A binder for this site on the anti-sigma factor antagonist of an Acidobacteriota bacterium faced two kinds of chemistry at once. The site's helices displayed methionines and other nonpolar side chains, which favor burial, while charged and hydroxyl-bearing groups lay close by, and such groups need new partners when stripped of water.

The target sequence was: MMQLEIGEKADVRIVRVKEAKLTYPNLSAFFAEVRQLVEGGTRKLLIDLSAVTYIDSASIGCLMDIYRLMQDRGGAVKLAGVQPRVETMISMTGVHKLIDLHREEGTALEAFGPAGGGKKKGKADA

The starting binder, a nanobody of 118 residues, was: QVQLVETGGGLVQPGGSLKLSCAASGSTSRIIAWGWYRQAPGKQRELVATMFYDGSFFSEDSVKGRFTISRDNAKNTVYLQMNSLKPEDTAVYYCNAVPLGSLGFGYWGQGTQVTVSS

Structure prediction before any mutation:
């Protein structure tokens, strides 16, 4: 039921949610897959939500648990492709204070690097 | 540990209304998200509406305009006002509550039956 694509760039494991809704009960398959990757040694986890337009209360719990699992192992989790509506939903819970949200995958990948610095783009890309 | 008790279900005619309640007790952890879900016979449990800590909320398209989620923080209770009920709304309705720092999918109630039948 839940369509996921698993990939990797450098040492970052990428889980791409290929569904418009990240909601219970489909969420169970997503969470099980992520737990397996973390248990298997993943230390840098990127969750790509670019297809996701809708989340629910259970998904907030899931994201917090993933954060805890990664933190316990000295790793990090970041969200990429977060659409404005979903960004708003997550931000209203305060979870964005624990888990970085990025509109684009490239920005998220750069954030795993040293200091998140890299080449300056001129932040006024208006 | 959080315990959730749903009330307010029952038998109602099409076009009727019901108001469901879900009271949380136990742990004092701040609840940062609430959800109402339903499970019709032979189907998987599905999302109906979600409310976040700041009071913002969203409803599924199938119930948008008919169902409204609300809460009373002093009573640690969330509600689902269901109007213009249709036979396809017949289901067991479950409350989900997600405290800060919760594990898994948060906590679930045992459900309350809503039957819309002529």
């Amino acid at each position: 039921m839940m369509q996921l694509e698993i990939g990797e760039k450098a040492d970052v494991r990428i889980v791409r949610v290929k569904e418009a809704k990240l909601t219970y009960p489909n969420l169970s398959a997503f969470f099980a897959e992520v737990r397996q990757l973390v248990e298997g040694g993943t230390r840098k986890l990127l969750i790509d939500l670019s297809a996701v337009t809708y989340i629910d209360s259970a998904s907030i719990g899931c994201l917090m648990d993933i954060y805890r699992l990664m933190q316990d192992r000295g790793g990090a989790v970041k969200l990429a492709g977060v659409q404005p509506r979903v960004e708003t939903m997550i931000s209203m819970t305060g979870v964005h204070k624990l888990i970085d949200l990025h509109r684009e995958e490239g920005t998220a990948l750069e954030a795993f690097g040293p200091a998140g610095g890299g080449k300056k783009k001129g932040k006024a890309d208006a | 540990q959080v315990q959730l008790v749903e009330t307010g279900g029952g038998l109602v005619q099409p076009g009727g209304s019901l108001k469901l309640s879900c009271a949380a007790s136990g742990s004092t952890s701040r609840i940062i998200a609430w959800g109402w879900y339903r499970q019709a016979p032979g189907k998987q449990r599905e999302l109906v509406a979600t409310m976040f800590y700041d009071g913002s909320f969203f409803s599924e398209d199938s119930v948008k305009g008919r169902f409204t989620i609300s809460r009373d923080n002093a009573k640690n209770t969330v509600y689902l006002q269901m109007n213009s009920l249709k036979p396809e709304d017949t289901a067991v309705y479950y409350c989900n509550a997600v405290p800060l720092g919760s594990l898994g999918f948060g906590y679930w109630g045992q459900g309350t039956q809503v039957t819309v039948s002529s």

Nothing was measured in the laboratory; structures and outcomes alike were computed. Numbering ran sequentially along each chain and followed no antibody scheme.

In the starting model, the binder's framework met target Y24, Y54 and D56, its CDR2 loop lay against target M89 and M92, and its CDR3 loop reached target C62, D65 and R68. Each trial applied one or more replacements to the best design so far, and only improvements were carried forward.

## Trial 1: D54N and F105R

Binder D54 had rested on target M92, and binder F105 among target Y24, L27, S28, F31, A58 and C62. The variant with D54N and F105R was predicted to lose a great deal of affinity. It could not be placed reliably on the target, and this trial alone could not separate the effects of the two replacements.

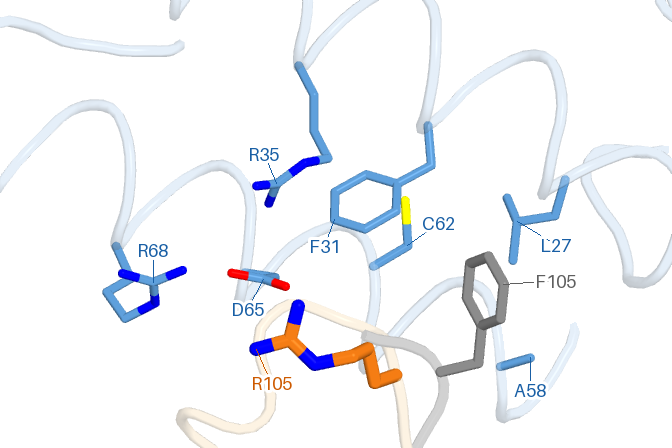
F105R overlaid on the earlier pose, with the old side chain gray, the new one orange and target residues, including L27, F31 and C62, blue. In every panel, a dashed line is a polar contact in that particular model; the text follows the consensus of the predictions, so the two can differ.

## Trial 2: G104P and F105R

F105R was next paired with G104P, at a glycine whose backbone had hydrogen-bonded to target C62 and D65. The pair was expected to strengthen the complex, and it was carried forward. The binder shifted, placing P104 against target M64, G94 and V95, with a backbone hydrogen bond to target R68. Proline may have stiffened the loop while covering nonpolar surface. Binder R105 sat near the similarly charged target R68, which offered no obvious benefit, but neither replacement could be credited alone.

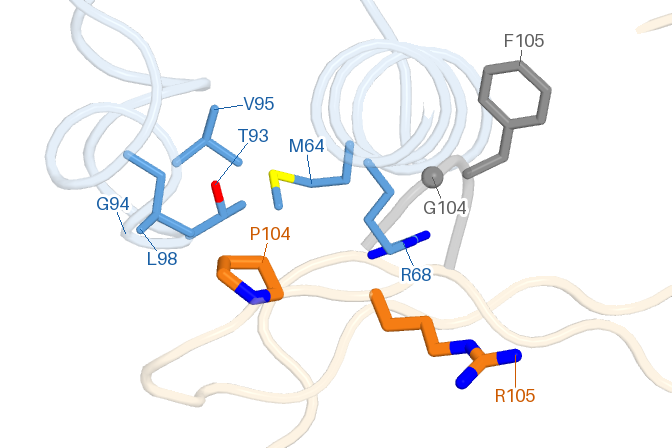
G104P and F105R near target M64, R68, G94 and V95, with the old binder overlaid on the new pose.

## Trial 3: I32T

Binder I32, in CDR1, had contacted target M92 and T93. I32T likely made the nanobody a tighter binder, and it was retained. Threonine touched the same residues, so the contacts did not explain the gain, although a smaller, more polar side chain may have suited the surroundings better.

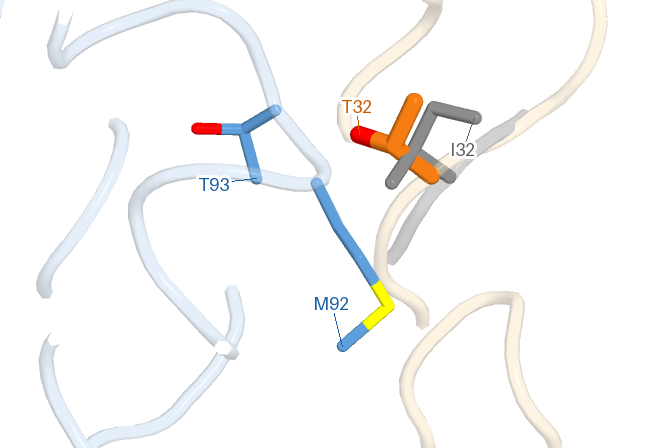
I32T beside target M92 and T93.

## Trial 4: W34R and F58E

Binder W34 had only grazed target S57, while binder F58 had leaned on target Y54. With W34R and F58E, the nanobody was predicted to bind far less strongly. No dependable pose emerged. Arginine may have disturbed the binder's own packing, or glutamate may have sacrificed a useful aromatic contact.

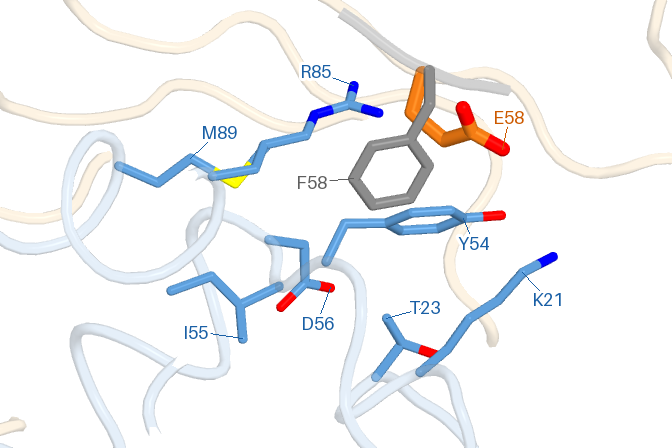
F58E overlaid on the earlier pose, near target K21, Y54 and R85.

## Trial 5: D54N

D54N, now alone, removed the charge from the CDR2 residue lying against target M92. Following this replacement, modelled binding was much weaker, and the binder's position became uncertain. Because asparagine is close to aspartate in size, the result pointed to charge or hydrogen bonding, which the methionine contact did not account for. It also suggested that D54N could have caused the loss in trial 1.

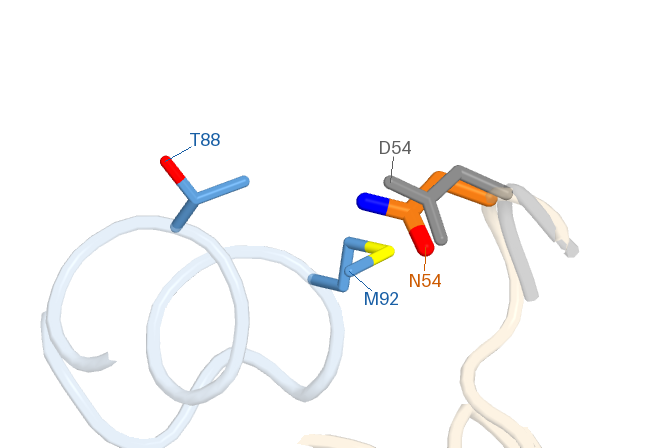
D54N overlaid on the earlier pose, beside target T88 and M92.

## Trial 6: T50V

Binder T50, in CDR2, had touched target D56 and hydrogen-bonded to the backbone of target S57. Predicted affinity for the T50V variant fell sharply, with no well-defined complex. Valine has nearly the shape of threonine but a methyl in place of the hydroxyl, so the missing hydrogen bond was the probable cause.

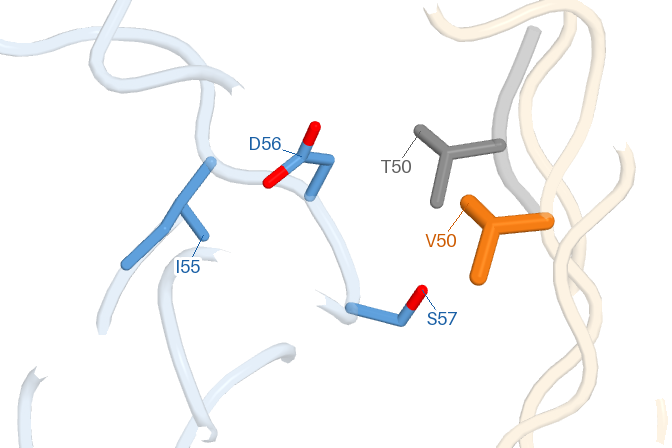
T50V beside target I55, D56 and S57.

## Trial 7: D54M, N96L and R105D

Binder D54 had contacted target M92, binder N96 had hydrogen-bonded to target S57, and binder R105 had neighbored target R68. The variant with D54M, N96L and R105D was predicted to lose much of its affinity. It adopted a different pose, in which none of the new side chains held a consistent target contact. Losing the aspartate at 54 or the bond to target S57 could each have contributed.

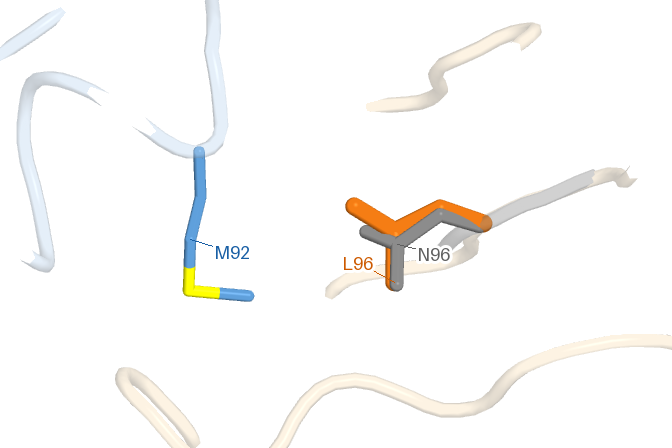
N96L and target M92, with the old binder overlaid on the new pose.

## Trial 8: V98L

Binder V98, in CDR3, had lain against target S57 and I60. V98L was expected to leave the strength of the complex about unchanged, so valine stayed. Leucine met target I60 and T93, and contacts appeared elsewhere, including a hydrogen bond from binder E60 to target Y54. The position apparently had room for either aliphatic side chain.

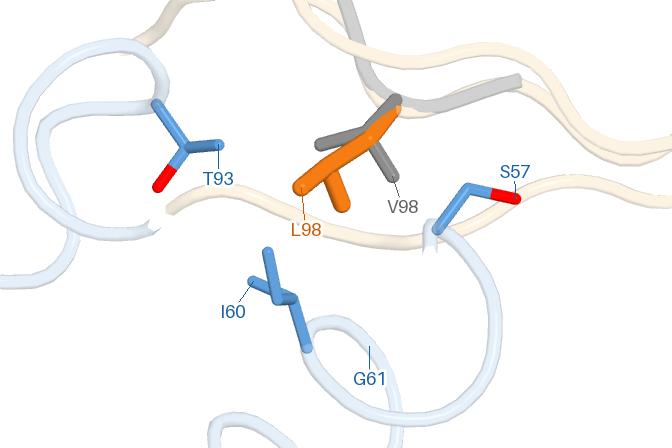
V98L among target S57, I60, G61 and T93.

## Trial 9: L103A, P104S and R105K

Binder L103 had covered target M64 and Y67, binder P104 had engaged target M64, V95 and R68, and binder R105 had stood near that same arginine. Together, L103A, P104S and R105K likely made a much looser binder. No reliable placement was found. Since lysine preserved the charge, reduced nonpolar coverage and a more flexible loop were plausible causes, though a need for arginine itself remained possible.

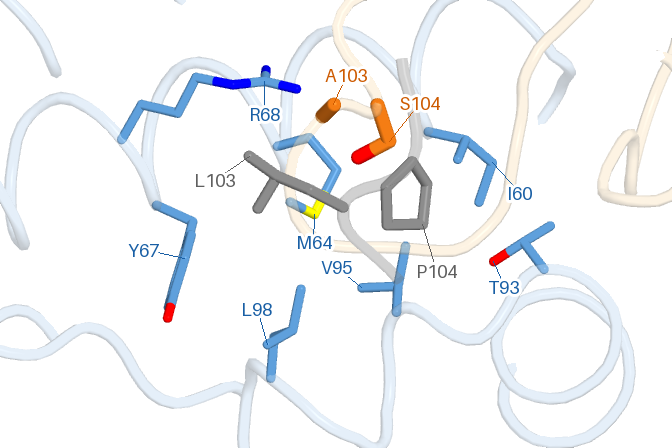
L103A and P104S overlaid on the earlier pose, near target M64, Y67, R68 and V95.

## Trial 10: R105W

R105W removed the binder's positive charge from beside target R68 and introduced a large aromatic group. So altered, the nanobody was predicted to bind much less strongly. Tryptophan settled on target G61, but the pose shifted, and lost contacts included those of binder T32 with target M92 and binder Y37 with target A58. Accommodating the ring may have cost more than any relief of repulsion returned.

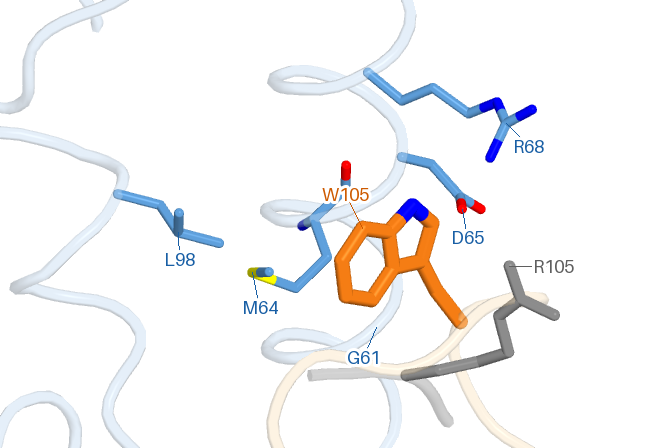
R105W near target G61, M64, D65 and R68.

## Trial 11: V98L and R105P

V98L, at the contact with target S57 and I60, was combined with R105P, near target R68. Following these replacements, computed binding was far weaker. Leucine again met target I60 and T93, while proline scarcely reached target R68. The binder shifted, loosening its hold on target T23, I55 and D56. As V98L alone had been neutral, suspicion fell on proline's backbone constraint, acting alone or with the leucine.

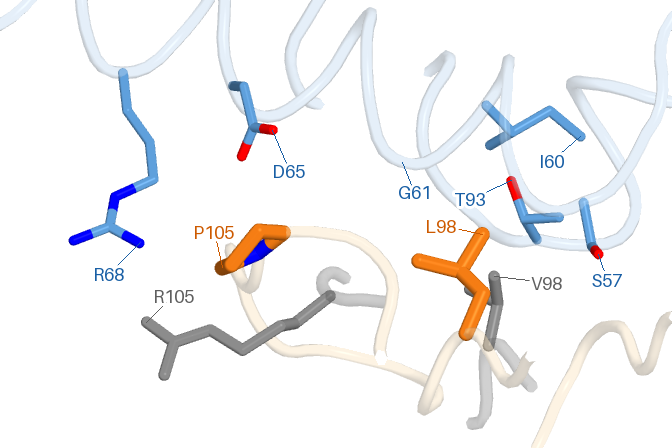
V98L and R105P near target S57, I60, R68 and T93.

## Trial 12: Y53E and R105E

Glutamate replaced both binder Y53, which had brushed target M92, and binder R105, close to target R68. Predicted affinity for the Y53E and R105E variant dropped steeply, and its pose was unresolved. Any attraction to target R68 was evidently insufficient, but the contacts did not reveal which replacement was responsible.

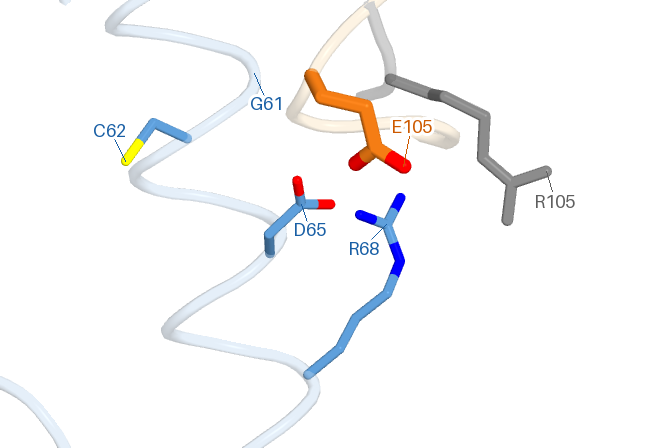
R105E overlaid on the earlier pose, near target G61, C62, D65 and R68.

## Trial 13: L103P

Binder L103 had rested on target M64 and Y67. The L103P variant was predicted to keep roughly the affinity of the best design so far, and it was not adopted. Proline made only glancing contact with target M64 and L98. Either the leucine's packing mattered little, or added rigidity offset its loss.

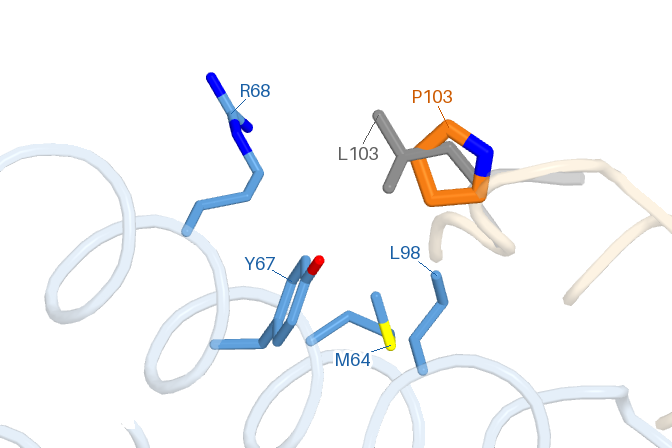
L103P near target M64, Y67, R68 and L98.

## Trial 14: T50P, F52Q and Y53R

In CDR2, T50 had bonded to the backbone of target S57, F52 had nestled among target I55, D56, I60, M89 and M92, and Y53 had skimmed target M92. T50P, F52Q and Y53R were expected to weaken the complex greatly. No trustworthy pose remained. Removing the hydroxyl at 50 might have sufficed, as trial 6 suggested, and losing the phenyl ring probably added to the cost.

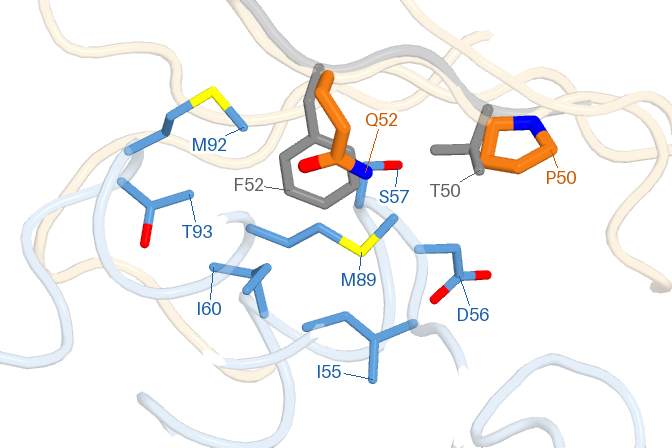
T50P and F52Q overlaid on the earlier pose, near target D56, S57, I60, M89 and M92.

## Trial 15: S102P, L103P and G106L

In CDR3, S102 and G106 had only lightly touched target L98 and G61, respectively, while binder L103 had contacted target M64 and Y67. S102P, L103P and G106L together likely made a tighter binder, and all were kept. Binder L106 lay on target A58 and G61, whereas P103 grazed target M64 and L98 and P102 had no persistent partner. Binder R105 was no longer close to target R68, although some packing on target S57 was lost. New nonpolar contact, a stiffer loop and reduced repulsion were all possible contributors; only L103P had been tested alone, without clear effect.

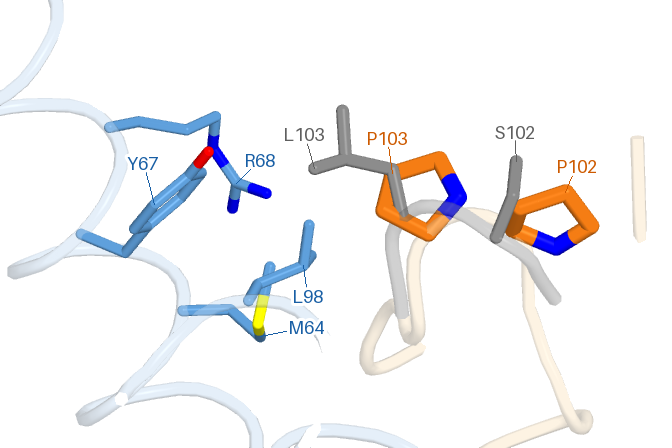
S102P and L103P near target M64, Y67, R68 and L98.

## Trial 16: G35H, T50I and L100Y

The backbone of binder G35 and the side chain of binder T50 had both hydrogen-bonded to target S57, while binder L100 had made slight contact with target M92 and T93. With G35H, T50I and L100Y, the nanobody was predicted to bind far less strongly. Its position could not be established. The hydroxyl at 50 was again absent, and the larger side chains may also have crowded target S57.

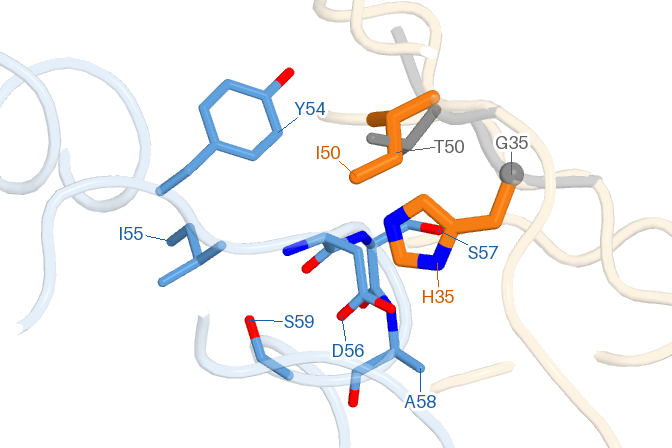
G35H and T50I overlaid on the earlier pose, near target D56, S57 and A58.

## The resulting interface

The best design overall came from trial 15. It carried I32T, S102P, L103P, G104P, F105R and G106L, and was predicted to bind far better than the start, in a confidently modelled pose.

Its sequence was: QVQLVETGGGLVQPGGSLKLSCAASGSTSRITAWGWYRQAPGKQRELVATMFYDGSFFSEDSVKGRFTISRDNAKNTVYLQMNSLKPEDTAVYYCNAVPLGPPPRLYWGQGTQVTVSS

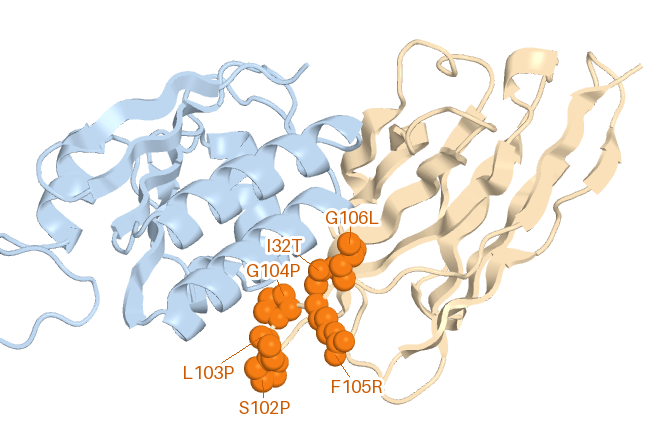
The final complex, with the target pale blue, the binder pale orange and side chains that differ from the start as orange spheres.

The predictions favored a polar center on target D56, S57 and A58, hydrogen-bonded by the binder's Y37, T50, N96 and G35 backbone. Here the hydroxyl of T50 had the most direct support. They also favored aspartate at binder position 54, which in the final model formed a salt bridge with target R85, a possible reason why asparagine had not served.

Around this center, the favored design covered the target's nonpolar surface with aromatic side chains at binder positions 52 and 58, valine at 98 (where leucine was tolerated), and a proline-rich CDR3 that set P104 on target M64 and V95 and L106 on target A58 and G61. Evidence for binder positions 52, 58, 104 and 106 came only from contacts and combined replacements. At binder position 32, threonine was preferred to isoleucine.

The predictions argued against removing the binder's hydroxyl at 50 or its carboxylate at 54, even with a side chain of matching shape. They also discouraged replacing binder R105 merely to relieve an apparent charge conflict, since every variant that did so fared much worse, although only tryptophan was tested alone.